Substitutions in a minibinder against a DUF6966 domain-containing protein

The target is a DUF6966 domain-containing protein from Gammaproteobacteria.

Target sequence: MSDKYSAYKLVLEELVLILREYNEENWFTYFSKSLELLENNKPQASISHSLRAYGGMCSFSDELYFTGAPPVEAQRGYELRELLWQQCKDSENFLKRIFEL

Starting binder sequence: QSEEEREAELRESFREAADYMADLIEERFGGEDAARKVAKLREIMAEVERKVLSAVGSLSPEELLELLAELASQYRGRIRRLLQ

Backbone model:
């Protein structure tokens, strides 16, 4: 269990820190919940919560700016956005996906 | 022991999926209504699990995925109704 989610956890932790540091308050609050769920041994709920951010209008895919951050830090933030999506897909329970739940 | 490992992984995946959906039901409905719905959900997931495990030793990975897709088609509506 611990190794299955370790890459997801590392990416999520770094993302939460960078969101806090560069004043992305709404996304910091959102992904802090993903981290809380993971720490409470609810990894699939954490992953589902994270994935919901990427869909819809004004999504994490569209509305992430890192206003005021140095360009290299903003670039890292955008890399973490892509990495988190990939880790969610890699760690998602396949029955949830097959059953469309 | 490859078959035993596959069975263990499937059992864990079914447990994980059931626990996730049970948490959704409890979050949405609460109380005795949620408990009744969770019991029905676990009954459904156990039935699907039994069908998959009874076939795991005789199916290739591709065939197992096809069986899961067919079972998902058969049971998805019942599961979704519990989540509504």
């Amino acid at each position: 269990m611990s190794d299955k989610y370790s890459a997801y956890k590392l990416v999520l932790e770094e993302l939460v820190l960078i969101l806090r540091e560069y004043n992305e308050e709404n996304w910091f609050t959102y992904f802090s919940k993903s981290l809380e769920l993971l720490e409470n041994n609810k990894p699939q709920a954490s992953i589902s919560h994270s994935l919901r951010a990427y869909g819809g209008m004004c999504s994490f895919s569209d509305e992430l700016y890192f206003t005021g951050a140095p360009p290299v830090e903003a670039q890292r933030g955008y890399e973490l956005r892509e990495l988190l999506w990939q880790q969610c897909k890699d760690s998602e329970n396949f029955l949830k996906r097959i059953f469309e739940l | 022991q490859s078959e035993e490992e596959r069975e263990a992984e499937l059992r864990e995946s079914f447990r994980e999926a059931a626990d996730y959906m049970a948490d959704l039901i409890e979050e949405r409905f609460g109380g005795e209504d949620a408990a009744r719905k969770v019991a029905k959900l676990r009954e459904i997931m156990a039935e699907v699990e039994r069908k998959v495990l009874s076939a795991v030793g005789s199916l290739s990975p591709e065939e197992l995925l096809e069986l899961l897709a067919e079972l998902a088609s058969q049971y998805r509506g019942r599961i979704r109704r519990l989540l509504q």

All structures and binding outcomes here are predictions from a modeled interface, not measurements.

1. Asp23→Arg + Tyr75→Glu is expected to hurt binding relative to the parent, the best design so far, here the starting binder. In helix 1, Arg23 rests against target Lys42, which Asp23 only grazes; in helix 3, Glu75 loses the tyrosine's marginal contact with target Phe99. Bringing like charges together, or placing a carboxylate near a hydrophobic ring, may outweigh a new contact between binder Met45 and target Phe99.

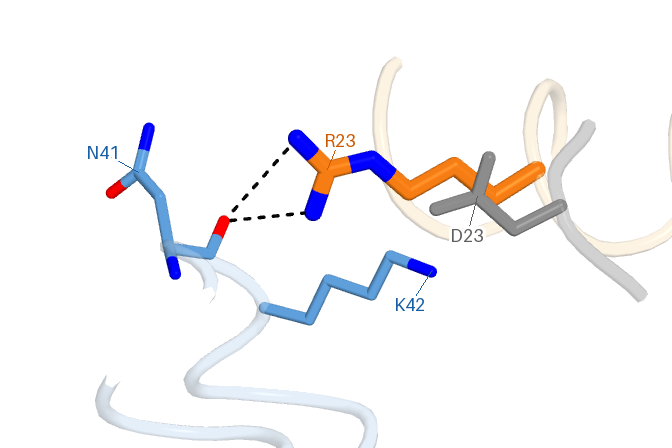
Asp23→Arg beside target Asn41 and Lys42, with the old side chain gray, the new one orange and target residues blue. In every panel, a dashed line is a polar contact in that particular model; the discussion ignores those that don't recur across predictions.

2. Tyr20→Gln + Leu71→Val + Ala72→Leu + Ile79→Phe is expected to hurt greatly. The parent's Tyr20, in helix 1, lies against target Gln44, Ala45 and Lys96 and hydrogen-bonds to Ser48; the other three residues border target Phe99. The variant cannot be placed reliably, so the lost ring and crowding along helix 3 are only possible causes.

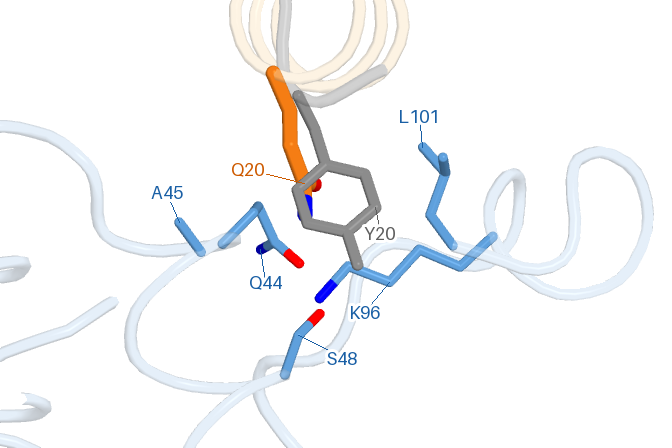
Tyr20→Gln with target Gln44, Ala45, Ser48 and Lys96.

3. Tyr20→Ile + Asp23→Ser is also expected to hurt severely, and yields no dependable model of the complex. Since binder Asp23 contributes little contact, suspicion falls on position 20, where branched isoleucine is hydrophobic but lacks tyrosine's reach and flat face.

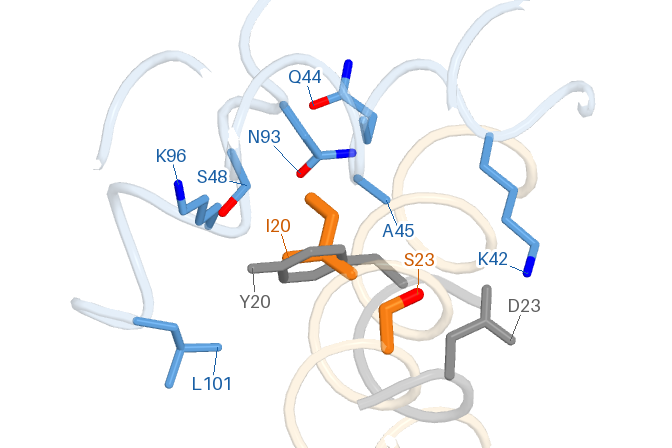
Tyr20→Ile + Asp23→Ser with target Lys42, Gln44, Ala45 and Ser48.

4. Together, Glu16→Ser + Tyr20→His + Leu65→Trp + Ile79→Tyr are expected to hurt greatly. The parent's Glu16 forms a salt bridge with target Lys4 and hydrogen bonds with Tyr5 and Asn93, a network that short, neutral serine probably cannot sustain. Histidine also offers a smaller, more polar ring at position 20. The variant's binding geometry remains uncertain.

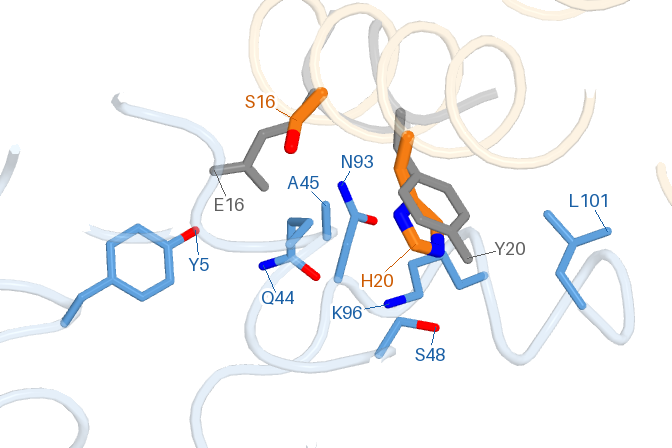
Tyr20→His + Glu16→Ser with target Tyr5, Gln44, Ser48 and Asn93.

5. Glu16→Tyr + Met21→Phe is expected to hurt badly. Tyr16 touches target Tyr5 and Pro43 but forfeits the glutamate's salt bridge and hydrogen bonds, while residue 21 shifts from target Leu101 to Phe99 and Glu100. Despite some gains nearby, binder Ser13, Leu68 and Arg76 lose contacts, suggesting that the two rings disturb the wider fit.

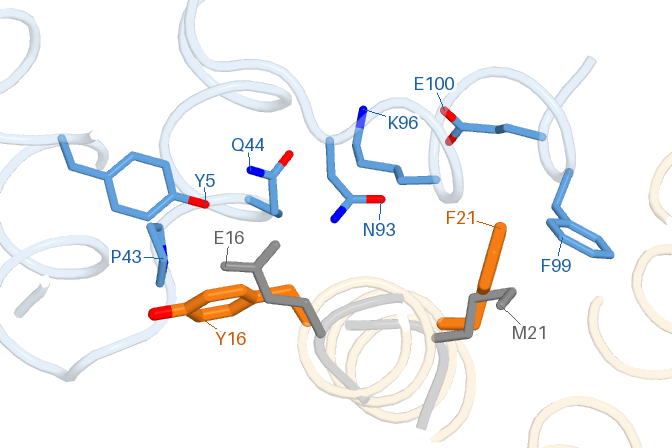
Glu16→Tyr + Met21→Phe with target Tyr5, Pro43, Phe99 and Glu100.

6. The pair Tyr20→Ala + Leu68→Phe is expected to hurt greatly. Ala20 reaches only target Gln44, giving up Ala45, Ser48 and Lys96. Phe68 keeps the leucine's contact with target Ile98 and adds Phe94 and Leu95, so the missing ring at position 20 seems the likelier cause.

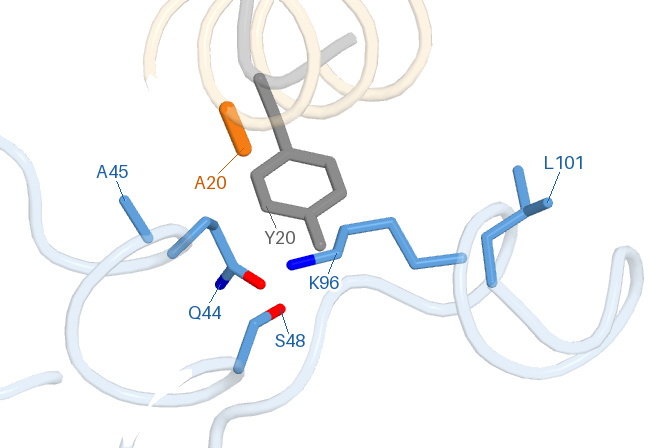
Tyr20→Ala with target Gln44, Ala45, Ser48 and Lys96.

7. With Ser13→Gln + Phe29→Thr, binding is expected to stay about the same, and the parent is retained. Gln13 preserves the backbone hydrogen bond to target Asn93 and adds bonds to Asn93 and the Phe94 backbone, which may merely replace bonds to water. Binder loop residue 29 makes no lasting target contact in either form.

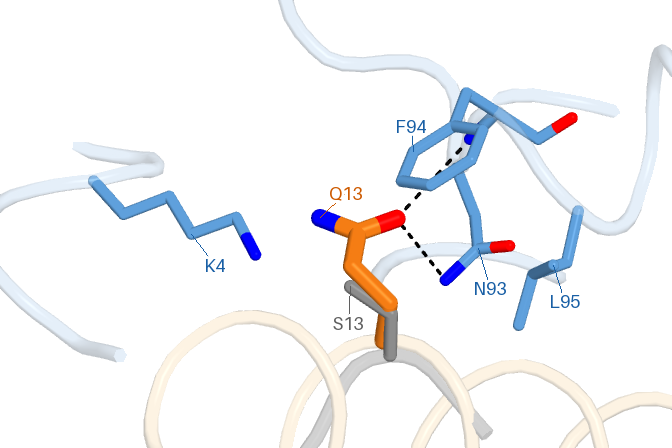
Ser13→Gln with target Asn93, Phe94 and Leu95.

8. Glu16→Tyr + Met21→Leu + Arg76→Trp + Ile79→Trp is expected to hurt severely. The parent's Arg76 pairs with target Glu100 and hydrogen-bonds to the backbone of Ile98 and Phe99. Replacing both it and Glu16 plausibly removes a charged anchor from each of two helices, although no reliable complex is available to show this.

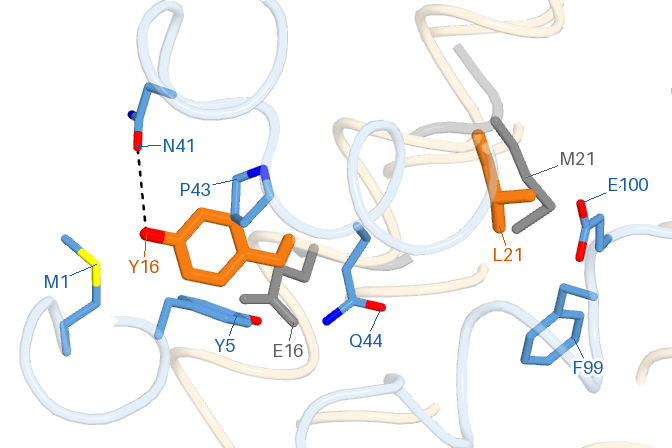
Glu16→Tyr + Met21→Leu with target Tyr5, Gln44, Phe99 and Glu100.

9. In combination, Ser13→Leu + Ala17→Lys + Leu68→Val + Arg80→Lys are expected to hurt greatly. Lysine may fit poorly where small Ala17 meets target Leu95, valine may fall short of target Ile98, and Lys80 may not reproduce arginine's bonds to target Glu100. With the binder's placement unresolved, these remain conjectures.

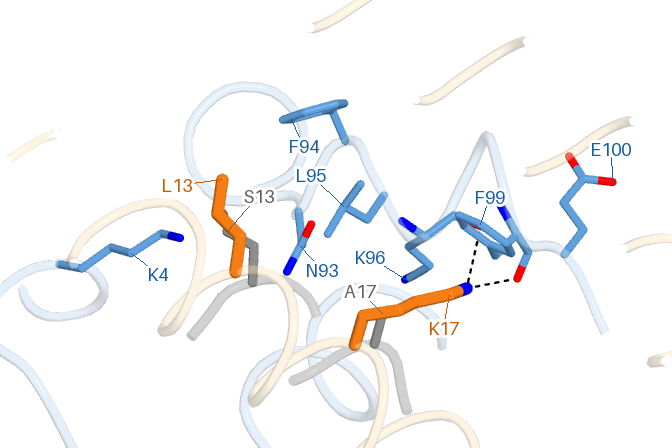
Ser13→Leu + Ala17→Lys with target Asn93, Phe94, Leu95 and Lys96.

10. Ser13→Asp + Tyr20→Phe is expected neither to help nor to hurt, and is not adopted. Asp13 makes the same contacts as serine. Phe20 loses the hydrogen bond to target Ser48 yet covers Gln44, Ala45, Ser48 and Lys96, suggesting that the six-membered ring matters more than the hydroxyl.

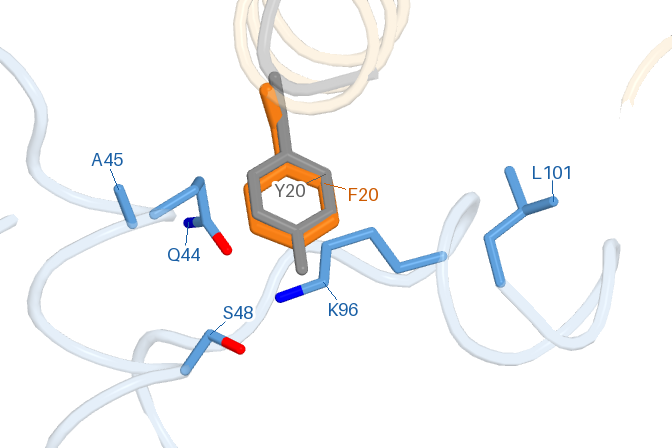
Tyr20→Phe with target Gln44, Ala45, Ser48 and Lys96.

11. For Ser13→Ala + Arg81→Lys, little change is expected, and the parent stands. Ala13 still touches target Phe94 and Leu95, and its hydrogen bond to Asn93 comes from the backbone, which may explain why several side chains serve here. Neither residue at binder position 81 steadily engages the target.

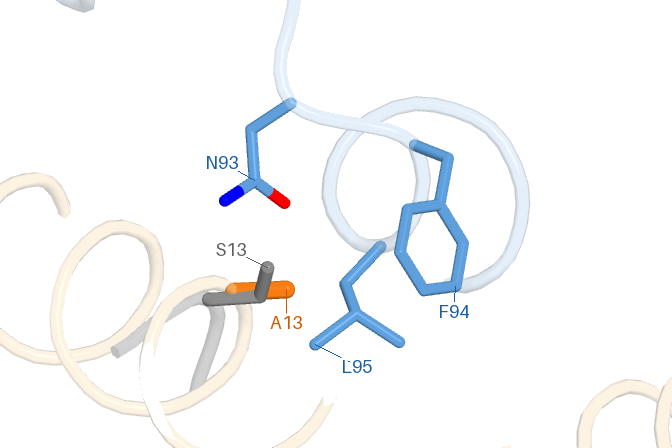
Ser13→Ala with target Asn93, Phe94 and Leu95.

12. Ala17→Arg + Arg76→Val is expected to hurt. Arg17 reaches beyond target Leu95 to Lys96 and Phe99, bonding to the latter's backbone. Val76, however, retains none of the original arginine's contacts, and binder Arg80 also loses its salt bridge to target Glu100. Losing both charge pairs probably outweighs the gains.

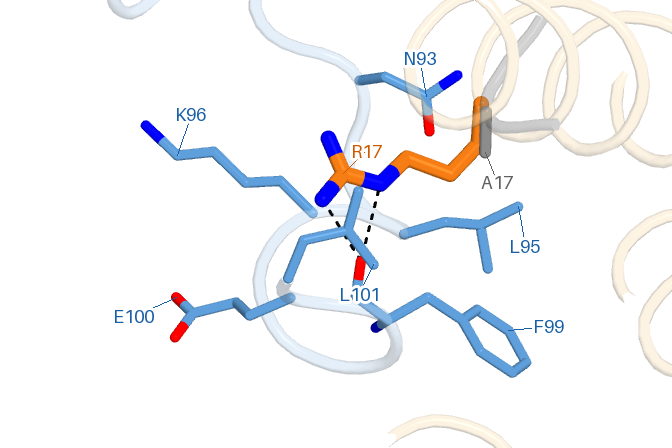
Ala17→Arg with target Leu95, Lys96 and Phe99.

13. The set Leu10→Lys + Leu71→Met + Ile79→Asn + Leu83→Phe is expected to hurt badly. Ile79 lies against target Phe99 and Leu101, whereas polar Asn79 only brushes Phe99. The other substituted positions make little or no contact, pointing to lost hydrophobic packing at 79. Binder Ser13 also parts from target Phe94, and binder Arg80 loses its salt bridge.

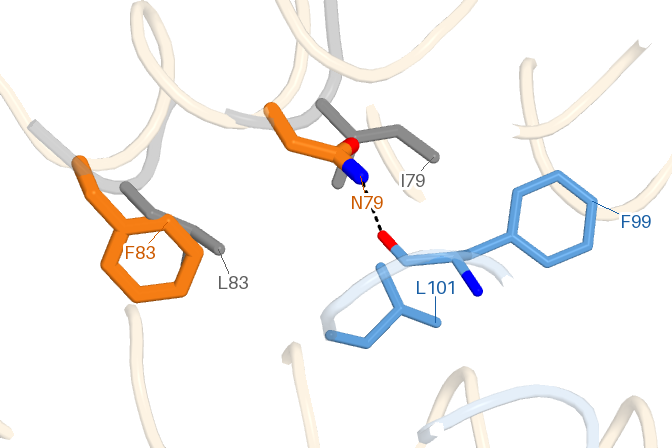
Ile79→Asn + Leu83→Phe with target Phe99 and Leu101.

14. Asp23→Trp + Arg81→Ala is expected to help, and this variant becomes the parent. Where Asp23 scarcely reaches target Lys42, the broad indole of Trp23 spreads over Leu37, Lys42 and Ala45. Binder position 81 remains without stable contact, so the gain probably comes from the surface that tryptophan buries.

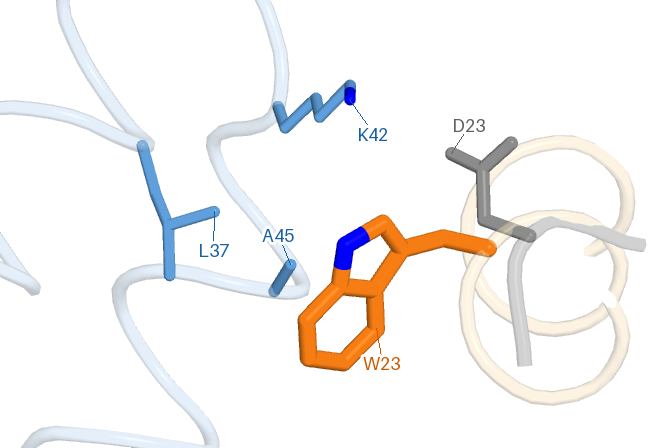
Asp23→Trp with target Leu37, Lys42 and Ala45.

15. Ser13→Asp + Tyr20→Phe + Leu67→Tyr + Ala69→Glu is expected to help, and all four substitutions pass into the parent. Ala69 only skims target Ile98, whereas Glu69 rests on it and forms a salt bridge with Arg97. Asp13 now pairs with target Lys4, and Phe20 loses its hydrogen bond but adds target Leu101; Tyr67 stays off the interface. Binder Met21 and Met45 gain target Phe99, although Trp23 loses target Lys42 and Arg76 its bond to target Phe99. Because the first two substitutions are neutral in trial 10, Glu69 is a plausible contributor, but the parent differs and no substitution is isolated.

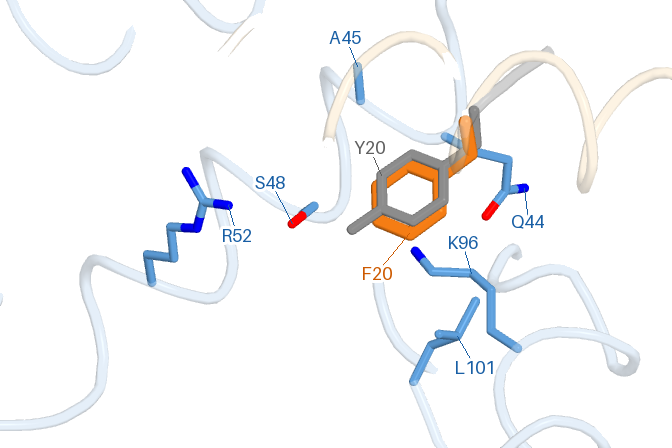
Tyr20→Phe with target Gln44, Ala45, Ser48, Lys96 and Leu101.

16. Leu68→Ile + Arg80→His is expected to make little difference and is not kept. In this parent Leu68 touches target Phe94, Leu95 and Ile98; Ile68 retains only Phe94. His80 exchanges the salt bridge to target Glu100 for hydrogen bonds to the Phe99 and Glu100 backbone, which may offset the losses.

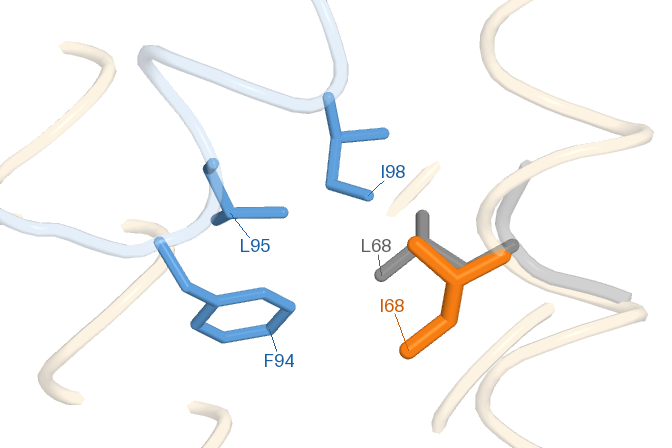
Leu68→Ile with target Phe94, Leu95 and Ile98.

17. Glu12→Gln + Trp23→Leu + Ala72→Leu + Ile79→Val is expected to hurt. Leu23 touches target Lys42 but leaves Leu37 and Ala45. Leu72 adds target Leu95, while binder Leu68 loses target Leu95 and Ile98, as though displaced. Val79 keeps target Phe99 and residue 12 stays peripheral, so the lost indole and crowding at 72 are the likelier causes.

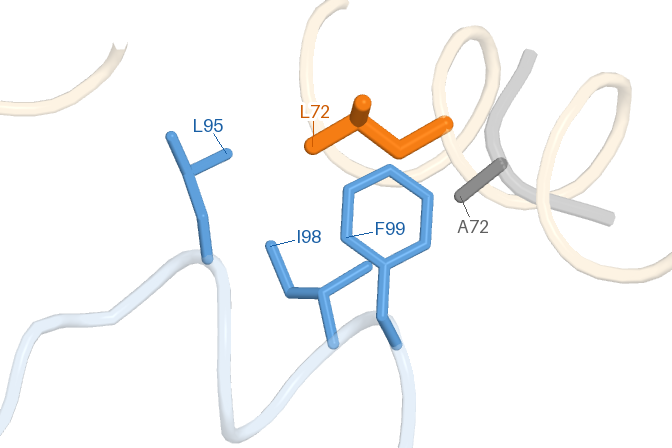
Ala72→Leu with target Leu95, Ile98 and Phe99.

The best design overall comes from trial 15 and is predicted to bind far better than the starting binder. It carries Ser13→Asp + Tyr20→Phe + Asp23→Trp + Leu67→Tyr + Ala69→Glu + Arg81→Ala.

Final binder sequence: QSEEEREAELREDFREAADFMAWLIEERFGGEDAARKVAKLREIMAEVERKVLSAVGSLSPEELLEYLEELASQYRGRIRALLQ

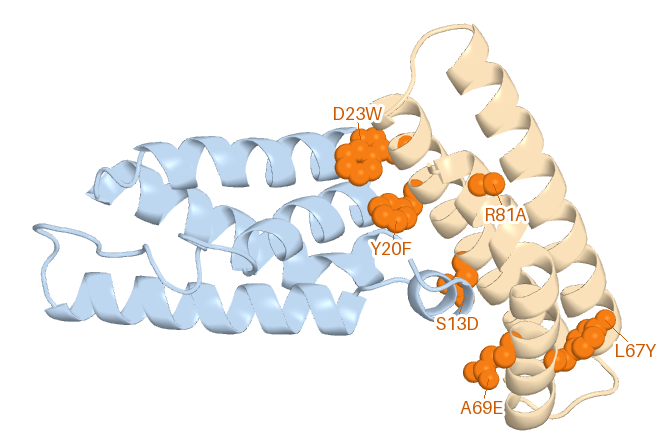
The final complex, with the target pale blue, the binder pale orange and side chains that differ from the start as orange spheres.

Against this target, the predictions favor two aromatic residues on binder helix 1: Phe or Tyr at 20, over target Gln44, Ala45, Ser48 and Lys96, and Trp at 23, over target Leu37 and Ala45. They also favor nonpolar side chains around target Phe94, Leu95, Ile98, Phe99 and Leu101, supplied by binder Phe14, Met21, Met45, Val48, Leu68 and Ile79, with small alanines at 17 and 72. Complementary charges surround this patch: binder Glu16 and Asp13 meet target Lys4, Glu27 meets target Arg52, Glu69 meets target Arg97, and Arg76 and Arg80 meet target Glu100. Binder positions 13 and 80 tolerate some variation. Although every trial combines substitutions, the predictions argue against small, aliphatic or more polar replacements at 20, removing the charge at 16 or 76, adding bulk at 17 or 72, and polar or aromatic residues at 79.